Biochemist: The target is 2-amino-4-hydroxy-6-hydroxymethyldihydropteridine pyrophosphokinase from Alphaproteobacteria: MILIAIGANLSANGYKTPLATCEAAVVLLKQEVDIEVVGCSRWFKSDPVPMSKQPKFINGVVAINTTLSPESLLSRLHTIENAFGRVRQVRNEARQMDLDIIDFNGKIRVSSTPPILPHPRAAERAFVLLPIRDLFPNWQDPITGETVSDRIKALSSDILDICPLTT

The starting minibinder is: SDETILEELSRRILASRARGAAEQARLVYYFLYYPAQGKMSEEDARRIYALFEEVIGPGQLERMIERLRQ

Predicted starting complex, target first:
Amino acid sequence: MILIAIGANLSANGYKTPLATCEAAVVLLKQEVDIEVVGCSRWFKSDPVPMSKQPKFINGVVAINTTLSPESLLSRLHTIENAFGRVRQVRNEARQMDLDIIDFNGKIRVSSTPPILPHPRAAERAFVLLPIRDLFPNWQDPITGETVSDRIKALSSDILDICPLTT
Amino acid sequence: SDETILEELSRRILASRARGAAEQARLVYYFLYYPAQGKMSEEDARRIYALFEEVIGPGQLERMIERLRQ
Repeated sequence: MILIAIGANLSANGYKTPLATCEAAVVLLKQEVDIEVVGCSRWFKSDPVPMSKQPKFINGVVAINTTLSPESLLSRLHTIENAFGRVRQVRNEARQMDLDIIDFNGKIRVSSTPPILPHPRAAERAFVLLPIRDLFPNWQDPITGETVSDRIKALSSDILDICPLTT
Repeated sequence: SDETILEELSRRILASRARGAAEQARLVYYFLYYPAQGKMSEEDARRIYALFEEVIGPGQLERMIERLRQ
């Protein structure tokens, strides 16, 4: 399975809400001829870490099918991010939209060039793990073999401020 | 917090004795990842390698590295 993390916060102007930005990113993904979106998680709202200096984040995960290579998929994701006016920099600036490859068919790729597979830190982040569980309760971390549920249990104290957006 | 990569990995490697093999595998992955990205010096990488040998043993460390490089 191929999992894409979607994230945005409220620091950027150009969309009414970060939720609207995230939903627009899914629409753009669905319009790609080489990409089939096969599942979308709920959207989750979380506090920034460390607290209070940045707006709340909206996070979700989509599952896709594609014939693109990991490198070509990453390039396509960067093109979509650019449509939202993102600036890729080494600094931790607030972003209108992030699209990250979390897992590409369980591949492990450690290289000086992106993409790094699985995404290095994603499996430690509750705002990624909770959306993954929505889609695939039995997802296993390619590095550790742990299920998504086991990872979430290990983070119990860290997930107190992350909740799904209810409709 | 404002931990350096060296400080974070060192702390987590020592704690991994109690956390088990899954945490150790994740930390070996970070040990391969950070130097490949130019985010860890060779000197710091040697210090982390020695700490891994102490905590998980050289034979098991080599097997974990081999798995992640295939």

All structures and outcomes here are computed predictions, and none is confirmed by experiment. What does Glu8Arg/Ala22Pro/Tyr30Trp do to the binder?

Structural biologist: Binder Glu8 forms a salt bridge with target Arg121; every residue I number above 100 is the target's. Ala22 rests against Thr144 and Glu146, while Tyr30 lies against Pro120, Arg121 and Glu124, hydrogen-bonding to the last. The variant is predicted to impair binding greatly. Arg8 has no lasting partner, Pro22 keeps only Glu146, and Trp30 hydrogen-bonds to the Pro120 backbone instead of Glu124. Binder Tyr34 also loses its bond to Arg121. Those lost polar contacts may matter, but this variant cannot apportion the blame.

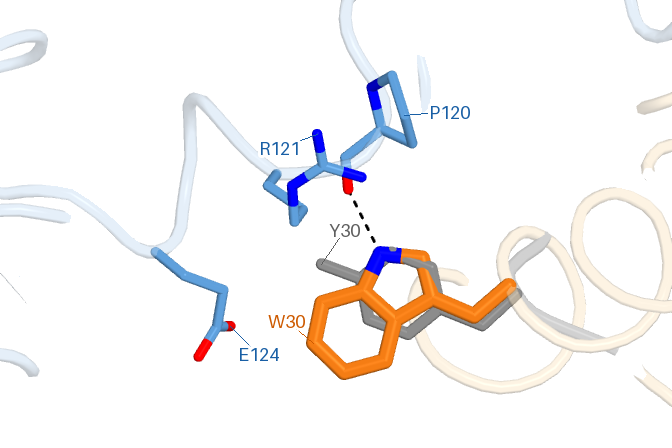
Tyr30Trp, with the old side chain in gray, the new one in orange, and target Pro120, Arg121 and Glu124 in blue. These views use one predicted model apiece and draw its polar contacts as dashes; the description keeps to bonds found in a majority of the models.

Biochemist: What about Tyr30Ile/Ala36Asp?

Structural biologist: Both sit on helix 2, where Tyr30 bonds to target Glu124 and Ala36 grazes the loop from Val110 to Ser112. This variant badly underperforms the starting design in silico, with no reliable placement on the target. Isoleucine lacks tyrosine's ring and hydroxyl, a plausible cost, though the added charge could contribute.

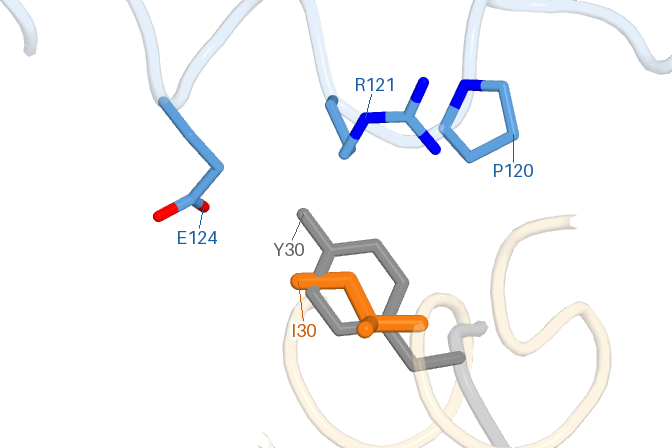
Tyr30Ile beside target Pro120, Arg121 and Glu124.

Biochemist: And Tyr30His/Gln37Asp?

Structural biologist: Along with Tyr30 and its bond to Glu124, this replaces Gln37, which touches target Ile116 and hydrogen-bonds to the Ser111 backbone. Predicted binding is severely impaired, and the arrangement is too uncertain to read contacts from. Both replacements are shorter, so they may fail to reach the old partners.

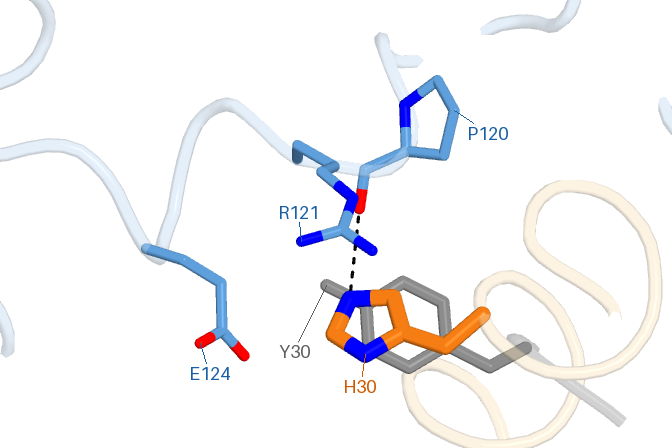
Tyr30His with target Pro120, Arg121 and Glu124.

Biochemist: How does Arg47Glu/Glu54Arg fare?

Structural biologist: These helix 3 residues have no persistent contact with the target. The variant underperforms by a wide margin in silico and yields no trustworthy complex. Interface contacts don't explain that; reversing the charges might disturb the binder's own fold.

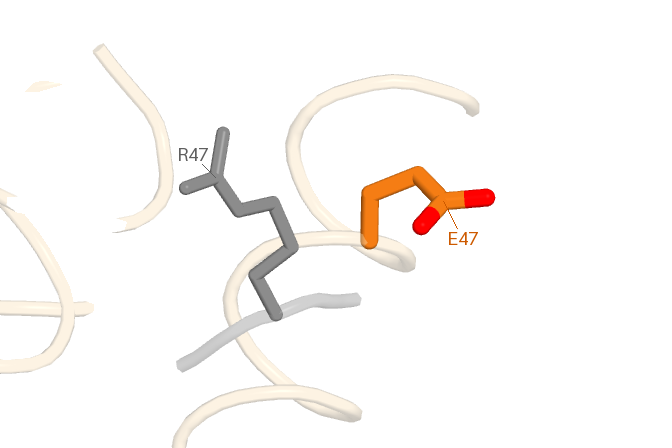
Arg47Glu laid onto the earlier design's pose, with no target residue close enough to draw.

Biochemist: What happens with Arg26Lys/Tyr34Met?

Structural biologist: Arg26, on helix 2, forms salt bridges with target Asp141 and Glu146 and lies against Glu124, Thr144 and the like-charged Arg151. Tyr34 hydrogen-bonds to Arg121. The pair is predicted to impair binding sharply, leaving the docking unresolved. Lysine keeps the charge but may not span two carboxylates as arginine's broad guanidinium can, and methionine lacks the tyrosine hydroxyl.

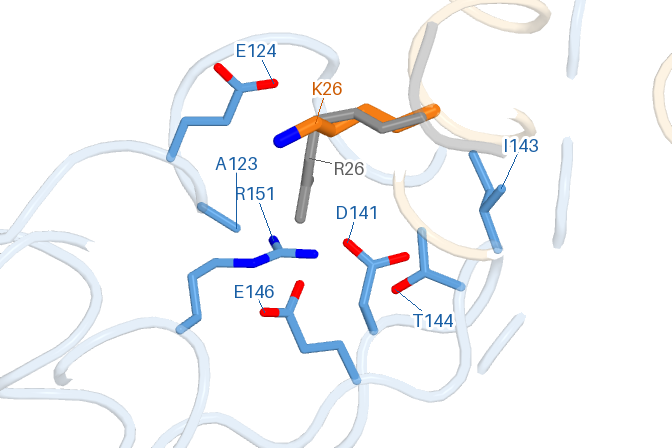
Arg26Lys among target Glu124, Asp141, Thr144, Glu146 and Arg151.

Biochemist: And Arg26Tyr/Leu32Ile?

Structural biologist: Arg26 holds those salt bridges, whereas Leu32 only brushes target Val110. In silico the variant underperforms heavily, without a dependable binding geometry. I suspect the loss of positive charge beside an acidic patch, although isoleucine's branching near the backbone also suits a helix less well.

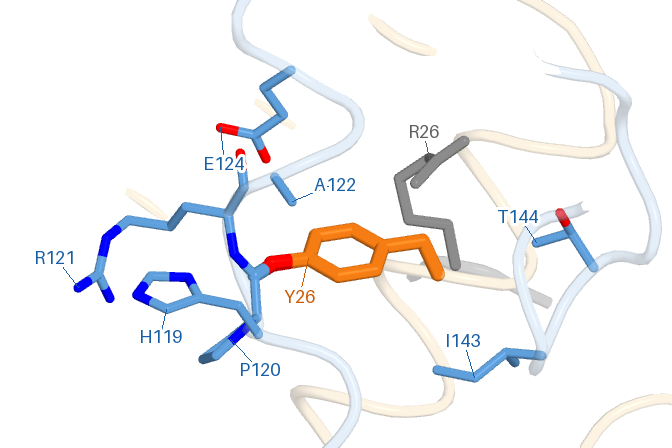
Arg26Tyr near target Pro120, Arg121, Glu124, Ile143 and Thr144.

Biochemist: What comes of Ala18Glu/Tyr29Phe?

Structural biologist: Ala18, on helix 1, has no regular target partner. Tyr29 nestles among target Val110, Pro118, Pro120 and Ile143, hydrogen-bonding to the backbone of Leu117 and Pro118. This variant is predicted to improve binding and becomes the incumbent. Phe29 gives up those bonds and contacts Val110, Ile116, Pro120 and Ile143, while Glu18 stays unengaged. Elsewhere, binder Glu23 no longer sits near the like-charged Glu124, and Tyr34 loses its bond to Arg121. The largely nonpolar patch may prefer a ring with no hydroxyl to bury, though neither substitution is isolated.

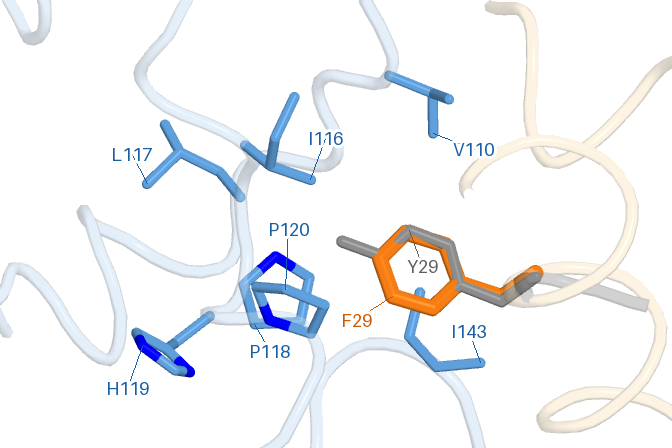
Tyr29Phe among target Val110, Ile116, Leu117, Pro118, Pro120 and Ile143.

Biochemist: From that incumbent, what does Arg26Tyr/Phe29Tyr do?

Structural biologist: Arg26 still pairs with target Asp141 and Glu146, and Phe29 occupies the nonpolar patch. Modelled binding is greatly impaired, and no convincing complex emerges. Removing the charge while restoring the hydroxyl could weaken both neighboring sites at once.

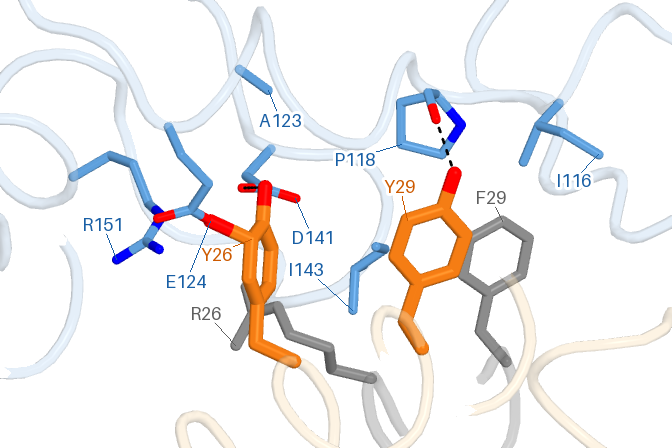
Arg26Tyr/Phe29Tyr with target Ile116, Pro118, Glu124, Asp141 and Ile143.

Biochemist: How about Ala25Arg/Phe29Tyr?

Structural biologist: Ala25 just reaches target Ile143, which Phe29 contacts along with Val110, Ile116 and Pro120. The variant markedly underperforms the incumbent in silico. Yet Arg25 hydrogen-bonds to the Ile143 backbone, and Tyr29 to that of Pro118. Polar groups must shed water to make such bonds, and here the gain may not repay that cost.

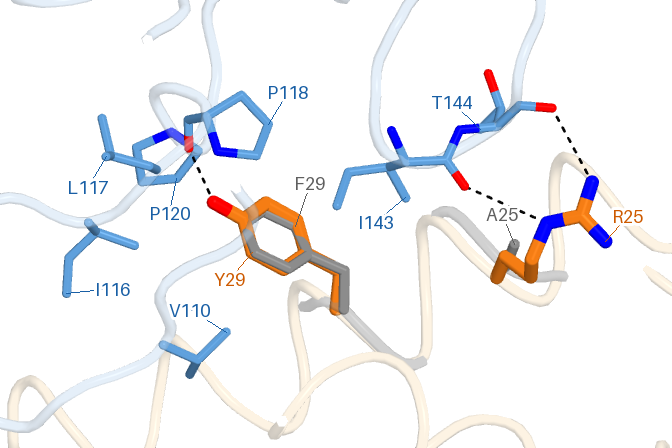
Ala25Arg/Phe29Tyr beside target Val110, Pro118, Pro120, Ile143 and Thr144.

Biochemist: And Arg26Lys/Phe29Met?

Structural biologist: This replaces the arginine bridging target Asp141 and Glu146 and the ring against Val110 and Ile116. It is predicted to impair binding severely, with the binder's position left uncertain. Charge and hydrophobicity are broadly conserved, which suggests that shape matters at one or both positions.

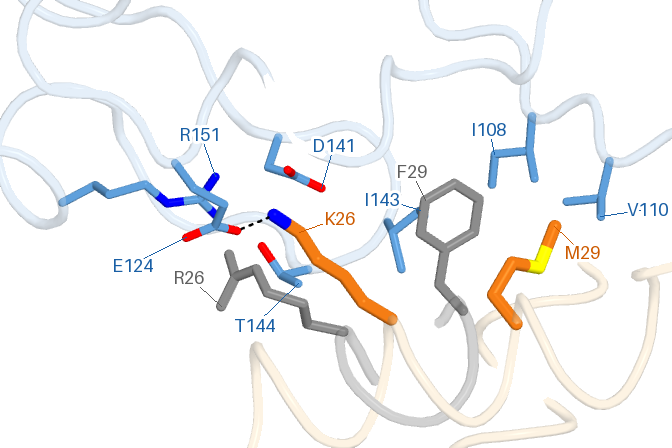
Arg26Lys/Phe29Met with target Ile108, Val110, Glu124, Asp141 and Ile143.

Biochemist: What about Ala22Asp/Phe29Asn/Leu68Ile?

Structural biologist: Ala22 touches target Thr144 and Glu146, Phe29 covers the nonpolar patch, and Leu68, on helix 4, leans on Ile108. The combination underperforms drastically in silico and gives no credible docking. Aspartate could repel Glu146, and asparagine offers little to a hydrophobic surface, but their effects can't be separated from isoleucine's.

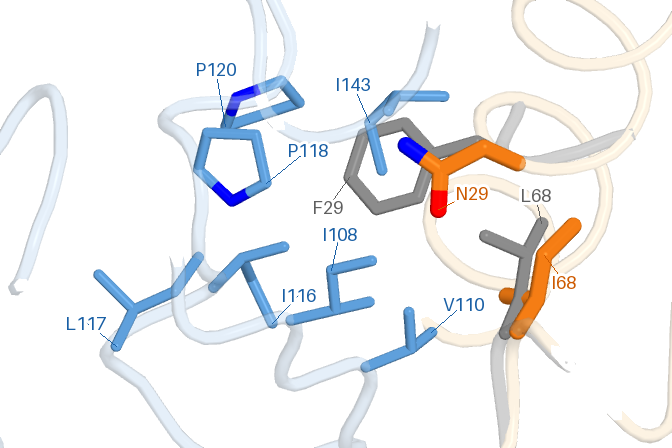
Phe29Asn/Leu68Ile laid onto the earlier design's pose, near target Ile108, Val110, Ile116, Pro120 and Ile143.

Biochemist: What does Glu8Arg/Ala22Pro give?

Structural biologist: In the incumbent, Glu8 lies near the similarly charged target Glu124, and Ala22 meets Thr144 and Glu146. The variant outperforms in silico, so both substitutions are carried forward. Arg8 makes no stable contact, and Pro22 keeps both of alanine's partners. Binder Phe29 gains Ile108, Leu117 and Pro118, while Leu68 loosens from Ile108. Relief of charge repulsion may help, and proline may steady the early part of helix 2. Since this pair also accompanies Tyr30Trp in the first variant, tryptophan looks like the liability there, although the backgrounds differ.

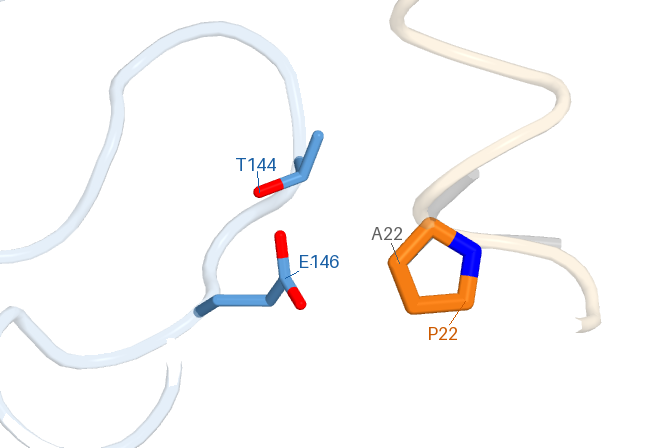
Ala22Pro against target Thr144 and Glu146.

Biochemist: How does Ala25Met/Leu68Tyr compare?

Structural biologist: Both old residues make only glancing contact, Ala25 with target Ile143 and Thr144, and Leu68 with Ile108 and Ile143. The variant is predicted to impair binding, though less than the earlier losses. Met25 settles against Ile143 and Thr144, and Tyr68 against Ile108. The added contact doesn't explain the decline; perhaps these positions accommodate extra bulk poorly.

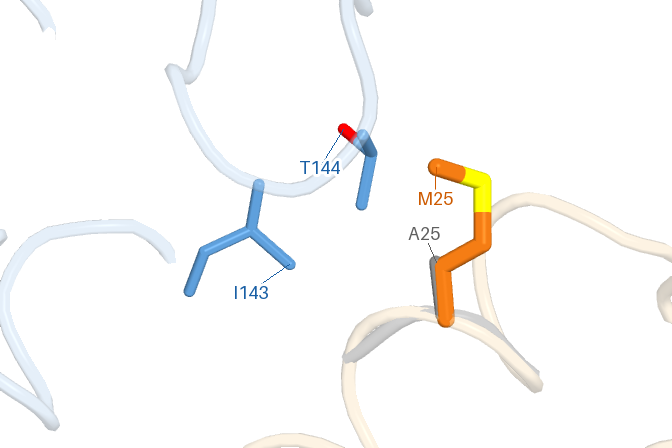
Ala25Met beside target Ile143 and Thr144.

Biochemist: And Ala25Arg/Arg26Tyr?

Structural biologist: Ala25 skims target Ile143 and Thr144, while Arg26 now pairs with Asp141 and touches Glu124 and Thr144. In silico this underperforms badly, with no well-defined complex. Adjacent helical residues point about a hundred degrees apart, so an arginine at 25 probably cannot stand in for one at 26.

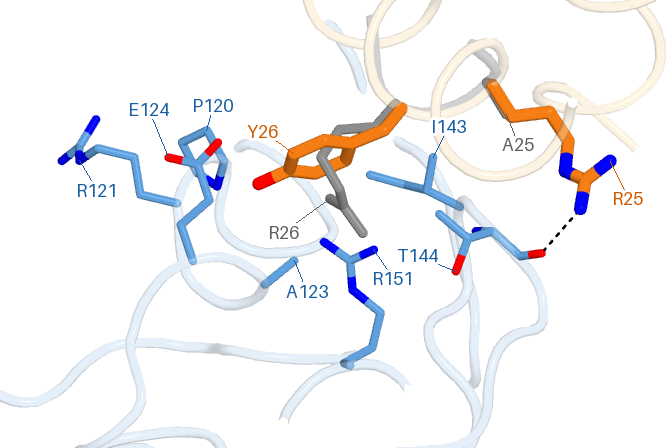
Ala25Arg/Arg26Tyr near target Pro120, Glu124, Ile143, Thr144 and Arg151.

Biochemist: What of Phe29Trp/Tyr30Asp/Leu32Phe?

Structural biologist: Phe29 contacts target Ile108, Val110, Leu117, Pro118, Pro120 and Ile143. Tyr30 hydrogen-bonds to Glu124 and the Pro120 backbone, and Leu32 grazes Val110. The substitutions are predicted to impair binding greatly, and the new contacts can't be assigned. Larger rings might crowd the patch, while aspartate would bring negative charge toward Glu124.

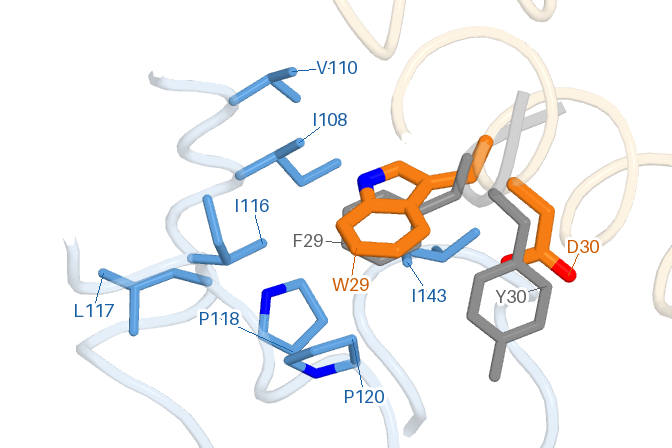
Phe29Trp/Tyr30Asp with target Ile108, Val110, Ile116, Pro118, Pro120 and Ile143.

Biochemist: What happens with Arg12Gln/Leu32Val?

Structural biologist: Arg12 reaches from helix 1 to form a salt bridge with target Glu124, and Leu32 lightly touches Val110. The variant strongly underperforms in silico and cannot be placed reliably. Neutral glutamine can't preserve the ion pair, and valine is a poorer helix former, so either might be responsible.

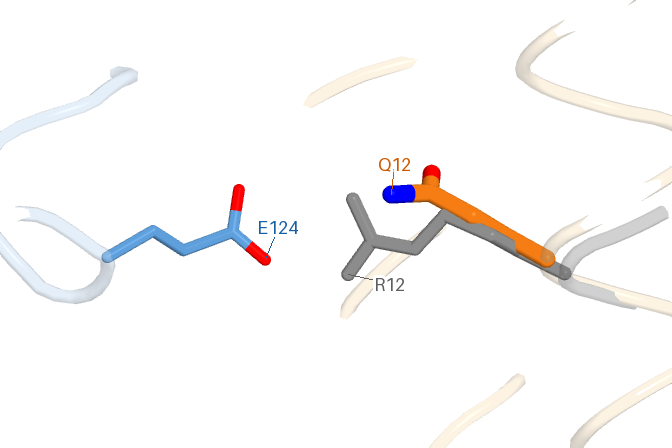
Arg12Gln laid onto the earlier design's pose, beside target Glu124.

Biochemist: And Pro35Gln/Glu66Arg?

Structural biologist: Neither Pro35 in helix 2 nor Glu66 in helix 4 consistently touches the target. Predicted binding improves, making this the incumbent. The new residues remain unengaged too, but binder Arg26 gains contact with Arg151, Phe29 trades Ile108 for Ile116, and Arg67 hydrogen-bonds to the Ile143 backbone. The effect looks indirect: removing a proline well into helix 2 may regularize it, though Arg66 could also influence its neighbor Arg67.

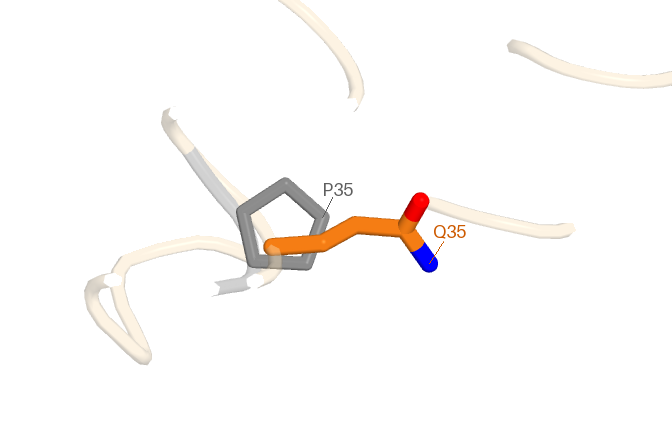
Pro35Gln, with no target residue near enough to draw.

Biochemist: How about Leu6Phe/Ala25Asn/Phe52Gln?

Structural biologist: Leu6 on helix 1 and Phe52 on helix 3 lack lasting target contacts, and Ala25 only brushes Ile143. The variant outperforms the incumbent in silico and replaces it. Asn25 touches Ile143 just as lightly, Phe6 and Gln52 find no partners, and binder Leu68 loses a contact with Ile143. The contacts offer no explanation for this gain.

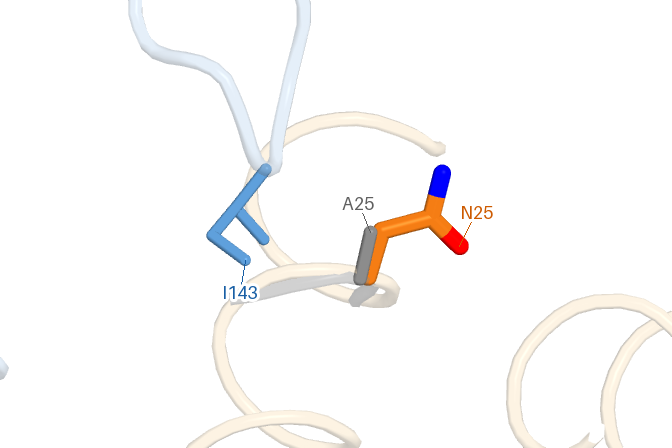
Ala25Asn beside target Ile143.

Biochemist: What does Arg26Met/Ala36Gly/Leu68Phe do?

Structural biologist: Arg26 bridges target Asp141 and Glu146, Ala36 rests on Ser111, and Leu68 meets Ile108. These substitutions are predicted to impair binding severely, and the complex is left ill-defined. Methionine cannot form the salt bridges, a likely cost, while glycine may loosen the helix and phenylalanine may fit poorly.

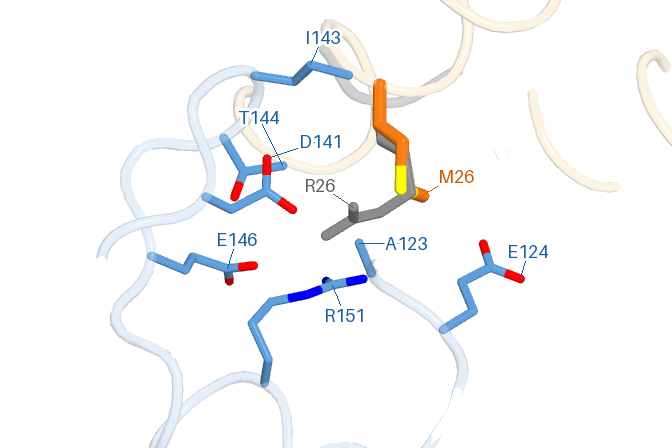
Arg26Met among target Glu124, Asp141, Thr144, Glu146 and Arg151.

Biochemist: Which design is best overall?

Structural biologist: The incumbent carrying Leu6Phe/Glu8Arg/Ala18Glu/Ala22Pro/Ala25Asn/Tyr29Phe/Pro35Gln/Phe52Gln/Glu66Arg far outperforms the start in silico, with a confidently predicted interface. Its sequence is: SDETIFERLSRRILASRERGAPEQNRLVFYFLYYQAQGKMSEEDARRIYALQEEVIGPGQLERMIRRLRQ

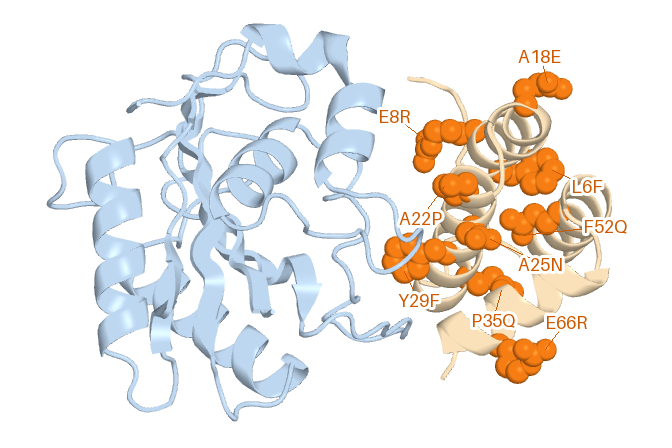
The whole final complex, with the target pale blue, the binder pale orange, and side chains that differ from the start as orange spheres.

Biochemist: So what does this target want from a binder?

Structural biologist: The predictions favor a helix laid across the target's loops, with binder positions 26, 29 and 30 at its center. They favor arginine at 26 to pair with Asp141 and Glu146, phenylalanine at 29 for the nonpolar patch of Val110, Ile116, Pro118, Pro120 and Ile143, and tyrosine at 30 to hydrogen-bond with Glu124 and the Pro120 backbone.

Around that center, binder Arg12 offers Glu124 a positive charge, compact Pro22 fits against Thr144 and Glu146, and Tyr33 covers Ile116 and Pro120. Small Ala36 and polar Gln37 meet Ser111. From helix 4, Arg67 bonds to the backbone of Pro142 and Ile143, and Leu68 gives Ile108 a hydrophobic partner.

The predictions disfavor replacing Arg26 or Tyr30, putting anything else tried in place of Phe29, and adding long side chains at 25 or rings at 68. More tentatively, they argue against acidic residues near Glu124 or Glu146 and a proline deep in the binding helix. Every variant combines substitutions, so these preferences are inferences. Positions without target contacts deserve care as well, since changing them can shift predicted binding in either direction.